Researcher: A glutamine on one of the target's helices sits in the middle of this site, within reach of two binder loops. The target is a PIN family toxin component of a toxin-antitoxin system from Nitrospirota, and the binder is a nanobody, numbered sequentially along its chain.

Target sequence: MKVVIDCNIFISAGLNRGTCRDLIYELIEHHTVYFSPEIIEEYTVVINRPKFQKVPAFNLILQDLGTVAIIVKPVQLSFKLADPNDETYLATALTAKANVIITGNKKHFPLDEYEGVKILSPREFLDLL

Starting nanobody: EVQLVESGGGQVETGGSLRLSCQASGSTLSSSATAWFRQRPGKEREFVATILSAFGTITYGSSVKGRFTISRDNAKSTVYLQMNSLKPEDTAVYYCYAGRYRRESWGQGTQVTVSS

Predicted starting complex, target first:
Amino acid sequence: MKVVIDCNIFISAGLNRGTCRDLIYELIEHHTVYFSPEIIEEYTVVINRPKFQKVPAFNLILQDLGTVAIIVKPVQLSFKLADPNDETYLATALTAKANVIITGNKKHFPLDEYEGVKILSPREFLDLL
Amino acid sequence: EVQLVESGGGQVETGGSLRLSCQASGSTLSSSATAWFRQRPGKEREFVATILSAFGTITYGSSVKGRFTISRDNAKSTVYLQMNSLKPEDTAVYYCYAGRYRRESWGQGTQVTVSS
């Protein structure tokens, strides 16, 4: 599947062995992951936070994602969301013609789907496989 | 598996410079995350700098930003840490780190001592 990954999934994967880490490596192995420059910047800002800098897993996961990621330049949305960062994820997914945005915060997206792009939790995505 | 050997540590006066090197063997660094950490006397190991090939990522710990520069020469399988404007607070054992998922390595460390 063609996917965009919310930064909160990356944060969870860096902190703990669990569902989010397993998901990211499933995506690296068997799916196509899309980024935009804005999303890359968000991930980079997160790993620079003092509480995360001493956790080597963040660097490992980011390096591994970077070996397979496809970078796109998103087209601006014709509408607004409550959080401008969520607009970036949706614009990236629509530009890439992705199937899914994977997020722990589905409530930030008023619709379950946008022009064929589904909004799924980590568990919901894994249940489709 | 990657084996890491640090070199370039030693004693230097405040305001001086040192360049640390970390030579990798057993595989290449081109697909590895690479970093420097340090352990100051009586402190936990702390982050110094990271260089990734992914997305052009280079990051620094706040205490070293602007004074230290991390770089990598993939052809030589070597990671460098250029340390300028050294302070007594930089006295530590410096560790090279390289890894991929489930296959991470640490060097044995090299001592840096900054005298007043």
């Amino acid at each position: 599947m063609k996917v965009v990954i919310d930064c909160n999934i990356f944060i969870s994967a860096g902190l703990n062995r669990g569902t989010c880490r397993d998901l990211i490596y499933e995506l690296i192995e068997h799916h196509t992951v899309y980024f935009s420059p804005e999303i890359i910047e968000e991930y980079t800002v997160v790993i620079n936070r003092p509480k995360f800098q001493k956790v080597p897993a963040f660097n490992l996961i980011l390096q591994d994602l970077g070996t397979v990621a496809i970078i796109v330049k998103p087209v601006q949305l014709s509408f607004k969301l409550a959080d401008p960062n969520d607009e970036t994820y949706l614009a990236t997914a629509l530009t890439a013609k992705a199937n899914v945005i994977i997020t722990g915060n589905k409530k930030h997206f008023p619709l379950d789907e946008y022009e064929g792009v589904k909004i799924l939790s980590p568990r919901e995505f894994l249940d489709l496989l | 598996e990657v084996q890491l050997v640090e070199s370039g540590g030693g004693q230097v006066e405040t305001g001086g410079s040192l360049r640390l090197s970390c030579q990798a063997s057993g595989s290449t660094l081109s697909s590895s995350a690479t970093a420097w950490f340090r352990q100051r006397p009586g402190k936990e190991r702390e982050f110094v700098a990271t260089i990734l090939s992914a997305f052009g990522t280079i990051t620094y710990g706040s205490s070293v930003k602007g004074r230290f520069t991390i770089s990598r020469d993939n052809a030589k399988s070597t990671v460098y840490l250029q340390m300028n404007s050294l302070k007594p607070e930089d006295t530590a054992v410096y560790y090279c780190y390289a890894g991929r998922y489930r296959r991470e390595s640490w060097g044995q460390g090299t001592q840096v001592t900054v005298s007043s």

How is that glutamine held?

Modeller: It is target Q63, which hydrogen bonds with binder S53 and A54 in CDR2 and lies against A33 in CDR1. Every structure here, and every gain, loss or tie, is a computational estimate rather than a measurement.

Researcher: Take S53T with T57I, both in CDR2. Binder S53 bonds to target Q63, while T57 only grazes target T44, I47 and L62. How does this variant compare with the start?

Modeller: It is predicted to bind better, and becomes the parent sequence. T53 keeps the bonds to Q63, I57 settles against L62, and binder S31 gains a backbone bond to Q63. Isoleucine plausibly suits that greasy patch, but the substitutions arrive together, so neither can take the credit.

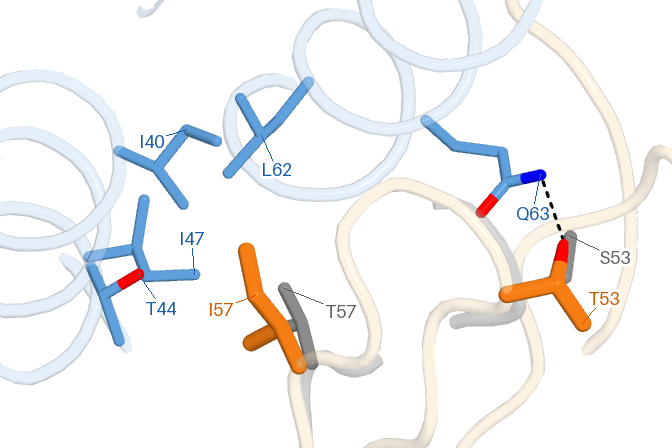
Binder T57I and S53T near target T44, I47, L62 and Q63, with old side chains gray, new ones orange and target residues blue. Each close-up shows one of several predicted models, with close polar atoms joined by dashes; the text follows the consensus of the predictions, so the two can differ.

Researcher: Binder A33 in CDR1 rests against target N59, L60 and Q63. How does A33V change binding?

Modeller: It erodes predicted binding, so alanine stays. Valine touches the same residues, but binder S31 loses its bond to Q63, and binder T50 and Y97 lose packing against target N59 and P56. The branched side chain may prop the surfaces apart.

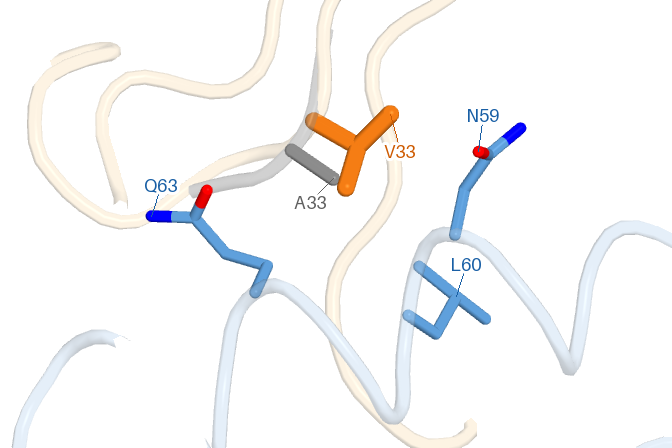
Binder A33V beside target N59, L60 and Q63.

Researcher: Next come I57D and, in CDR3, E104R. Binder I57 leans on target L62, and E104 brushes target L60. How do these alter the interaction?

Modeller: The modelled interaction is greatly diminished, and both are dropped. No reliable binding arrangement emerges. Burying aspartate against leucine could be costly, though the charge reversal at 104 may also be responsible.

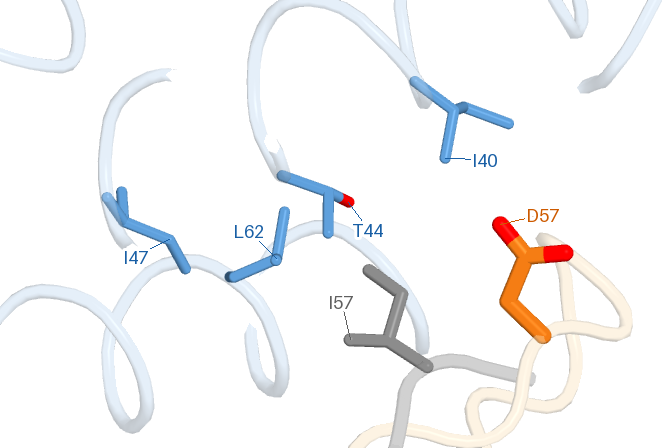
Binder I57D near target I40, T44, I47 and L62.

Researcher: Binder Y101 in CDR3 lies against target R21 and Y25. How do you rate Y101F?

Modeller: It probably matches the parent sequence, which keeps its tyrosine. Phenylalanine retains both contacts and adds target L60 and I61 to no clear benefit. The hydroxyl seems to contribute little.

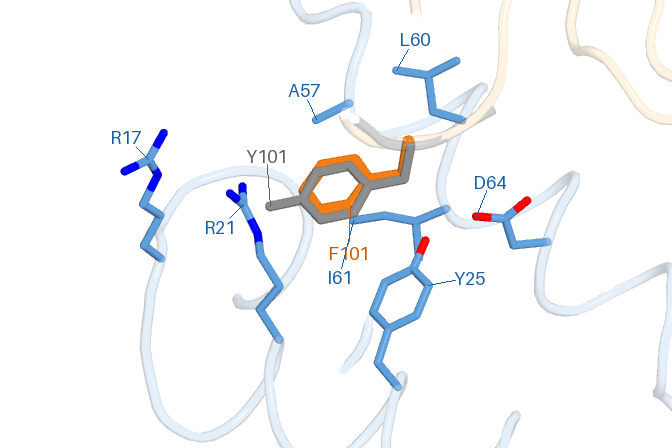
Binder Y101F among target R21, Y25, L60, I61 and D64.

Researcher: Binder R100, also in CDR3, forms a salt bridge with target D64. Is R100Y good or bad for binding?

Modeller: Good, by prediction, and it joins the parent sequence. The tyrosine only skims target L60 and D64. However, binder R102 now pairs with target D22 and rests on Y25, and binder Y97 bonds to the backbone of target P56. Y97 leaves L60, and binder Y60 loses a backbone bond to target Q53. The benefit seems indirect, perhaps from a resettled CDR3.

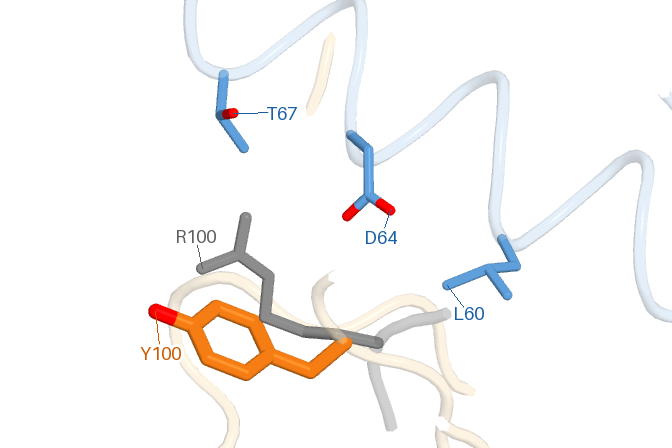
Binder R100Y near target L60, D64 and T67.

Researcher: Binder F55 in CDR2 nestles among target F35, I40, L62, G66, A69 and I71. Is F55V an upgrade or a downgrade?

Modeller: A large predicted downgrade, so phenylalanine stays. Valine reaches only L62 of that pocket. Neighbouring contacts shuffle, and the salt bridge from binder R102 to target D22 goes. Valine is hydrophobic but presumably too short to fill the space.

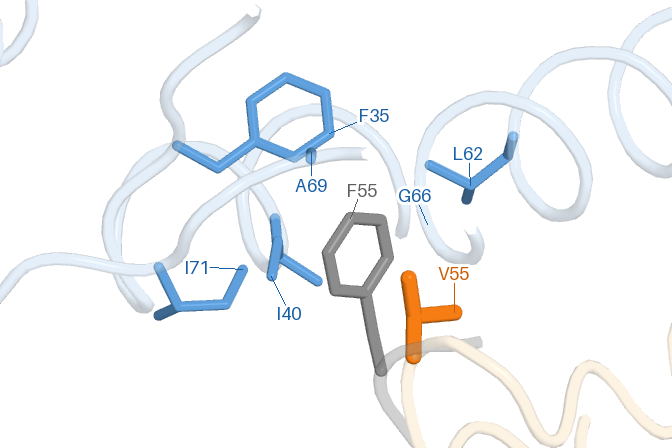
Binder F55V among target F35, I40, L62, G66, A69 and I71.

Researcher: With F55Y in that same pocket, how does the binder compare with the parent sequence?

Modeller: It is expected to bind far worse, and is set aside. The model cannot place it with confidence. Tyrosine adds just a hydroxyl, but a snug, nonpolar pocket may offer that group neither room nor a partner.

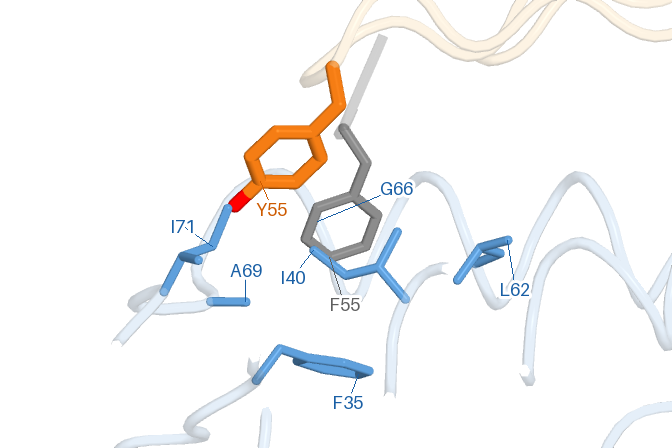
Binder F55Y, laid onto the earlier design's pose, among target F35, I40, L62, G66, A69 and I71.

Researcher: Binder G99 in CDR3 makes only glancing contact with target L60. What does G99E do to binding?

Modeller: It sharply erodes computed binding, and glycine remains. There is no trustworthy complex to inspect. The loop may need glycine's small size or its backbone freedom.

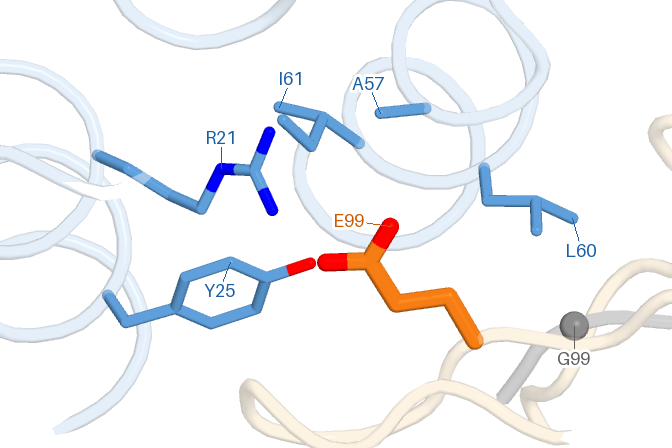
Binder G99E near target R21, Y25, L60 and I61.

Researcher: Binder R103, further along CDR3, also just brushes target L60. How does R103G alter the interaction?

Modeller: The predicted interaction is much diminished, so arginine is kept. No dependable pose results, and so faint a contact cannot explain the loss. Glycine here might leave the loop too floppy.

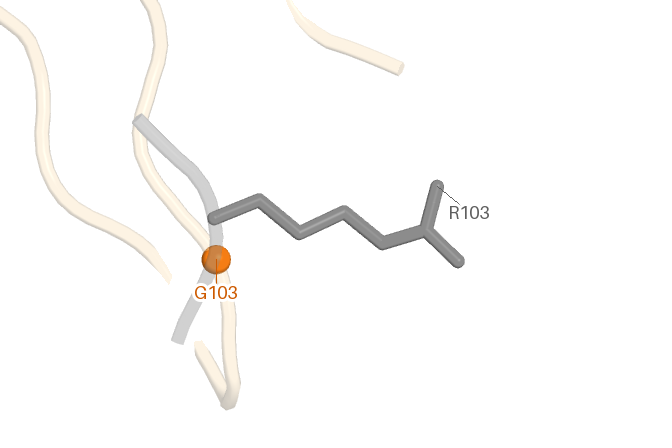
Binder R103G, with no target residue close enough to be drawn.

Researcher: Back at binder G99, on the fringe of target L60, how would you evaluate G99R?

Modeller: It probably underperforms the parent sequence by a wide margin, and is discarded. Its placement is again uncertain. Since both charges fare badly, bulk or backbone shape is a likelier cause than the sign of the charge.

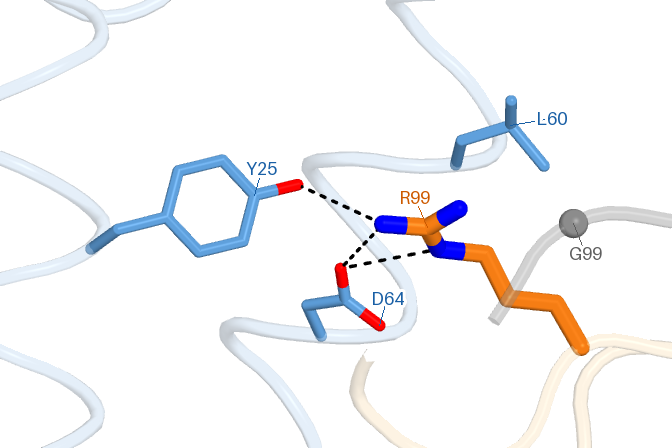
Binder G99R near target Y25, L60 and D64.

Researcher: In CDR2, binder L52 touches target N59 and L62, and F55 fills its pocket. Is L52V with F55K good or bad?

Modeller: Very bad, according to the prediction, and neither is retained. No convincing complex forms. Lysine would put a charge among nonpolar residues, which fits the other results at 55, but the shorter valine at 52 cannot be judged separately.

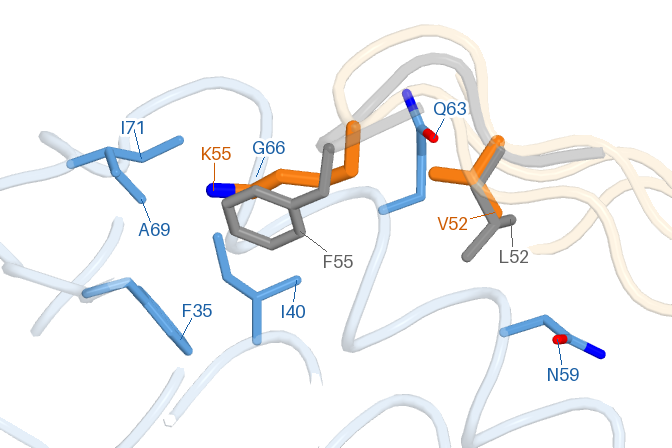
Binder F55K and L52V, laid onto the earlier design's pose, near target F35, I40, N59, Q63 and I71.

Researcher: Binder S32 in CDR1 grazes target Q63, and Y101 now makes a backbone hydrogen bond with target D64. Is S32A with Y101W an upgrade or a downgrade?

Modeller: Neither; the model calls it a sideways move, and the parent sequence stands. A32 remains marginal, while W101 keeps the backbone bond and reaches target I28 and E29. As with phenylalanine, extra aromatic contact seems to buy little.

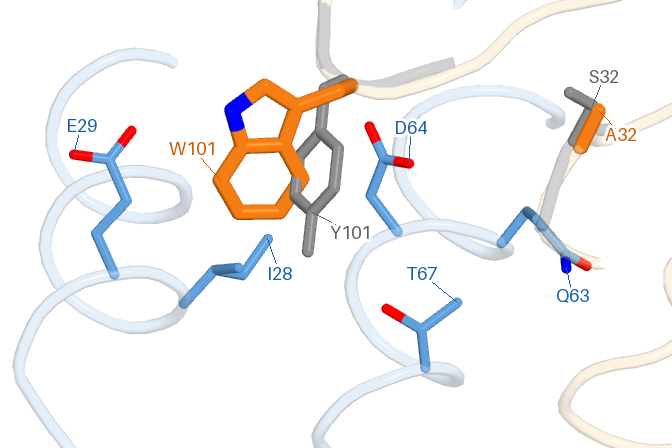
Binder Y101W and S32A near target I28, E29, Q63, D64 and T67.

Researcher: Now S31N with Y101R. Binder S31 in CDR1 lightly touches target Q63 and T67, and Y101 has that bond to D64. How does this pair compare?

Modeller: It is predicted to bind better, and both enter the parent sequence. N31 makes a backbone bond to Q63 and lies against T67. R101 keeps its backbone bond, adds a salt bridge to D64, hydrogen bonds to T67 and touches target I28. Binder T53 and A54 give up some contact with Q63. Arginine plausibly complements this acidic, polar patch, though its share cannot be separated from the asparagine's.

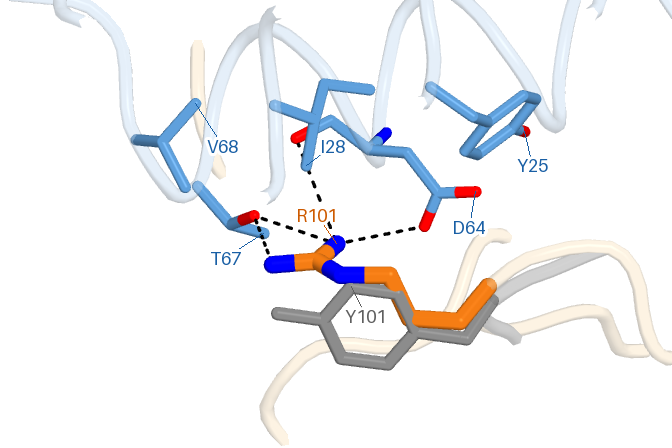
Binder Y101R near target Y25, I28, D64, T67 and V68.

Researcher: Binder T53 holds target Q63 through a backbone bond. How does reverting it, T53S, change binding?

Modeller: It leaves predicted binding about as is, and threonine stays. The bond survives, though binder L52 slips off Q63. The methyl group appears dispensable, hinting that I57 mattered more in the earlier pair, although the background has since changed.

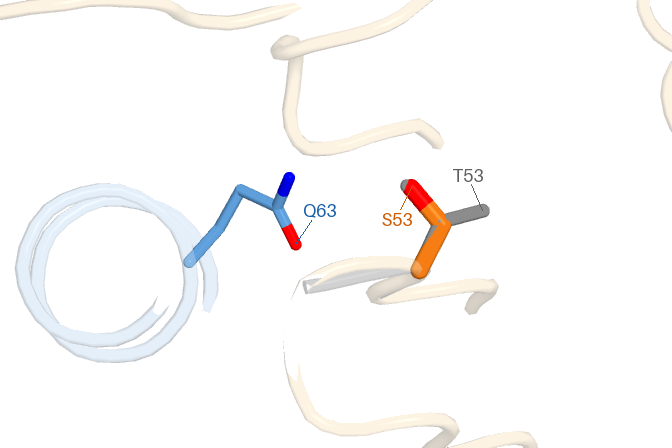
Binder T53S beside target Q63.

Researcher: Binder S32 and R103 sit at the margins of target Q63 and L60, respectively. How does S32D with R103L alter the interaction?

Modeller: The computed interaction is essentially unaltered, so neither is adopted. Both new side chains stay peripheral. Position 103 apparently can do without its charge, which suggests that glycine's trouble there lies in the backbone.

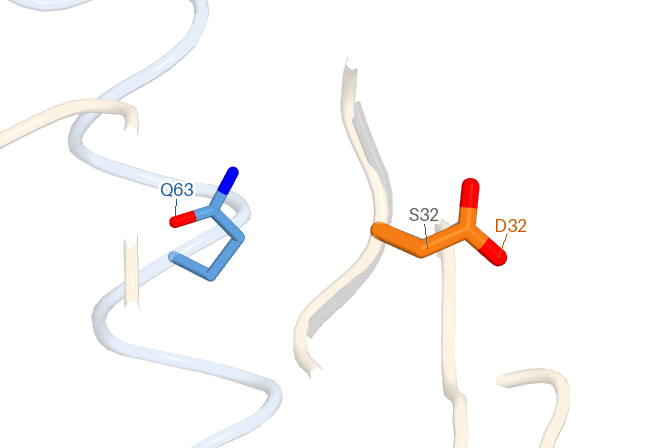
Binder S32D beside target Q63.

Researcher: Binder G99 still skims target L60. How does G99E fare in the present parent sequence?

Modeller: It probably underperforms by a long way, and glycine is retained. This time there is a pose: glutamate presses on L60 and sits close to the like charge of target D64. Some contacts appear, but binder F37, A54 and T59 lose packing on target K54, T67 and N48. Repulsion may contribute, yet the arginine result points to a more general need for glycine.

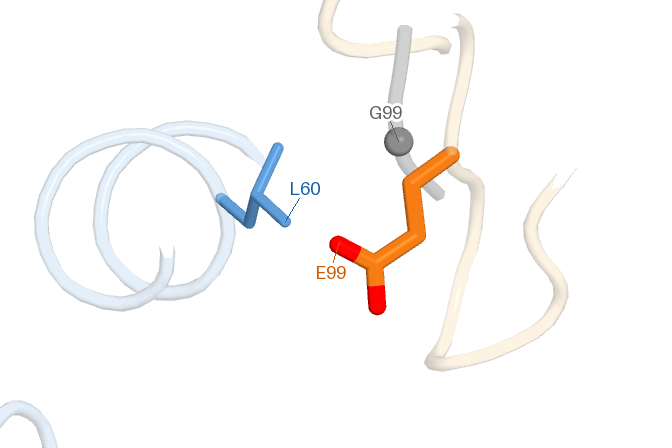
Binder G99E beside target L60.

Researcher: Which design comes out best overall?

Modeller: The one carrying S31N, S53T, T57I, R100Y and Y101R. It is predicted to bind far better than the start, with a confidently modelled interface.

Final nanobody: EVQLVESGGGQVETGGSLRLSCQASGSTLSNSATAWFRQRPGKEREFVATILTAFGIITYGSSVKGRFTISRDNAKSTVYLQMNSLKPEDTAVYYCYAGYRRRESWGQGTQVTVSS

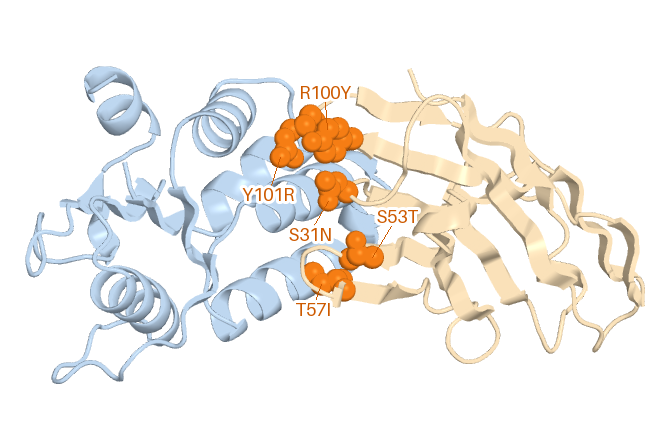
The whole final complex, with the target pale blue, the binder pale orange and side chains that differ from the start as orange spheres.

Researcher: What does this target want from a binder?

Modeller: The predictions favor phenylalanine at binder 55, filling the pocket around target F35, I40, L62 and I71, with hydrophobic L52 and I57 alongside. Target Q63 takes backbone bonds from binder 31, 53 and 54, and either serine or threonine serves at 53. In CDR3, the favored design pairs arginines at 101 and 102 with target D64 and D22, and has tyrosine at 100. Binder 32 looks tolerant, while 33 prefers alanine and 99 glycine. The predictions argue against a smaller or more polar residue at 55, valine at 33, long charged side chains at 99, glycine at 103, and aspartate at 57 combined with arginine at 104.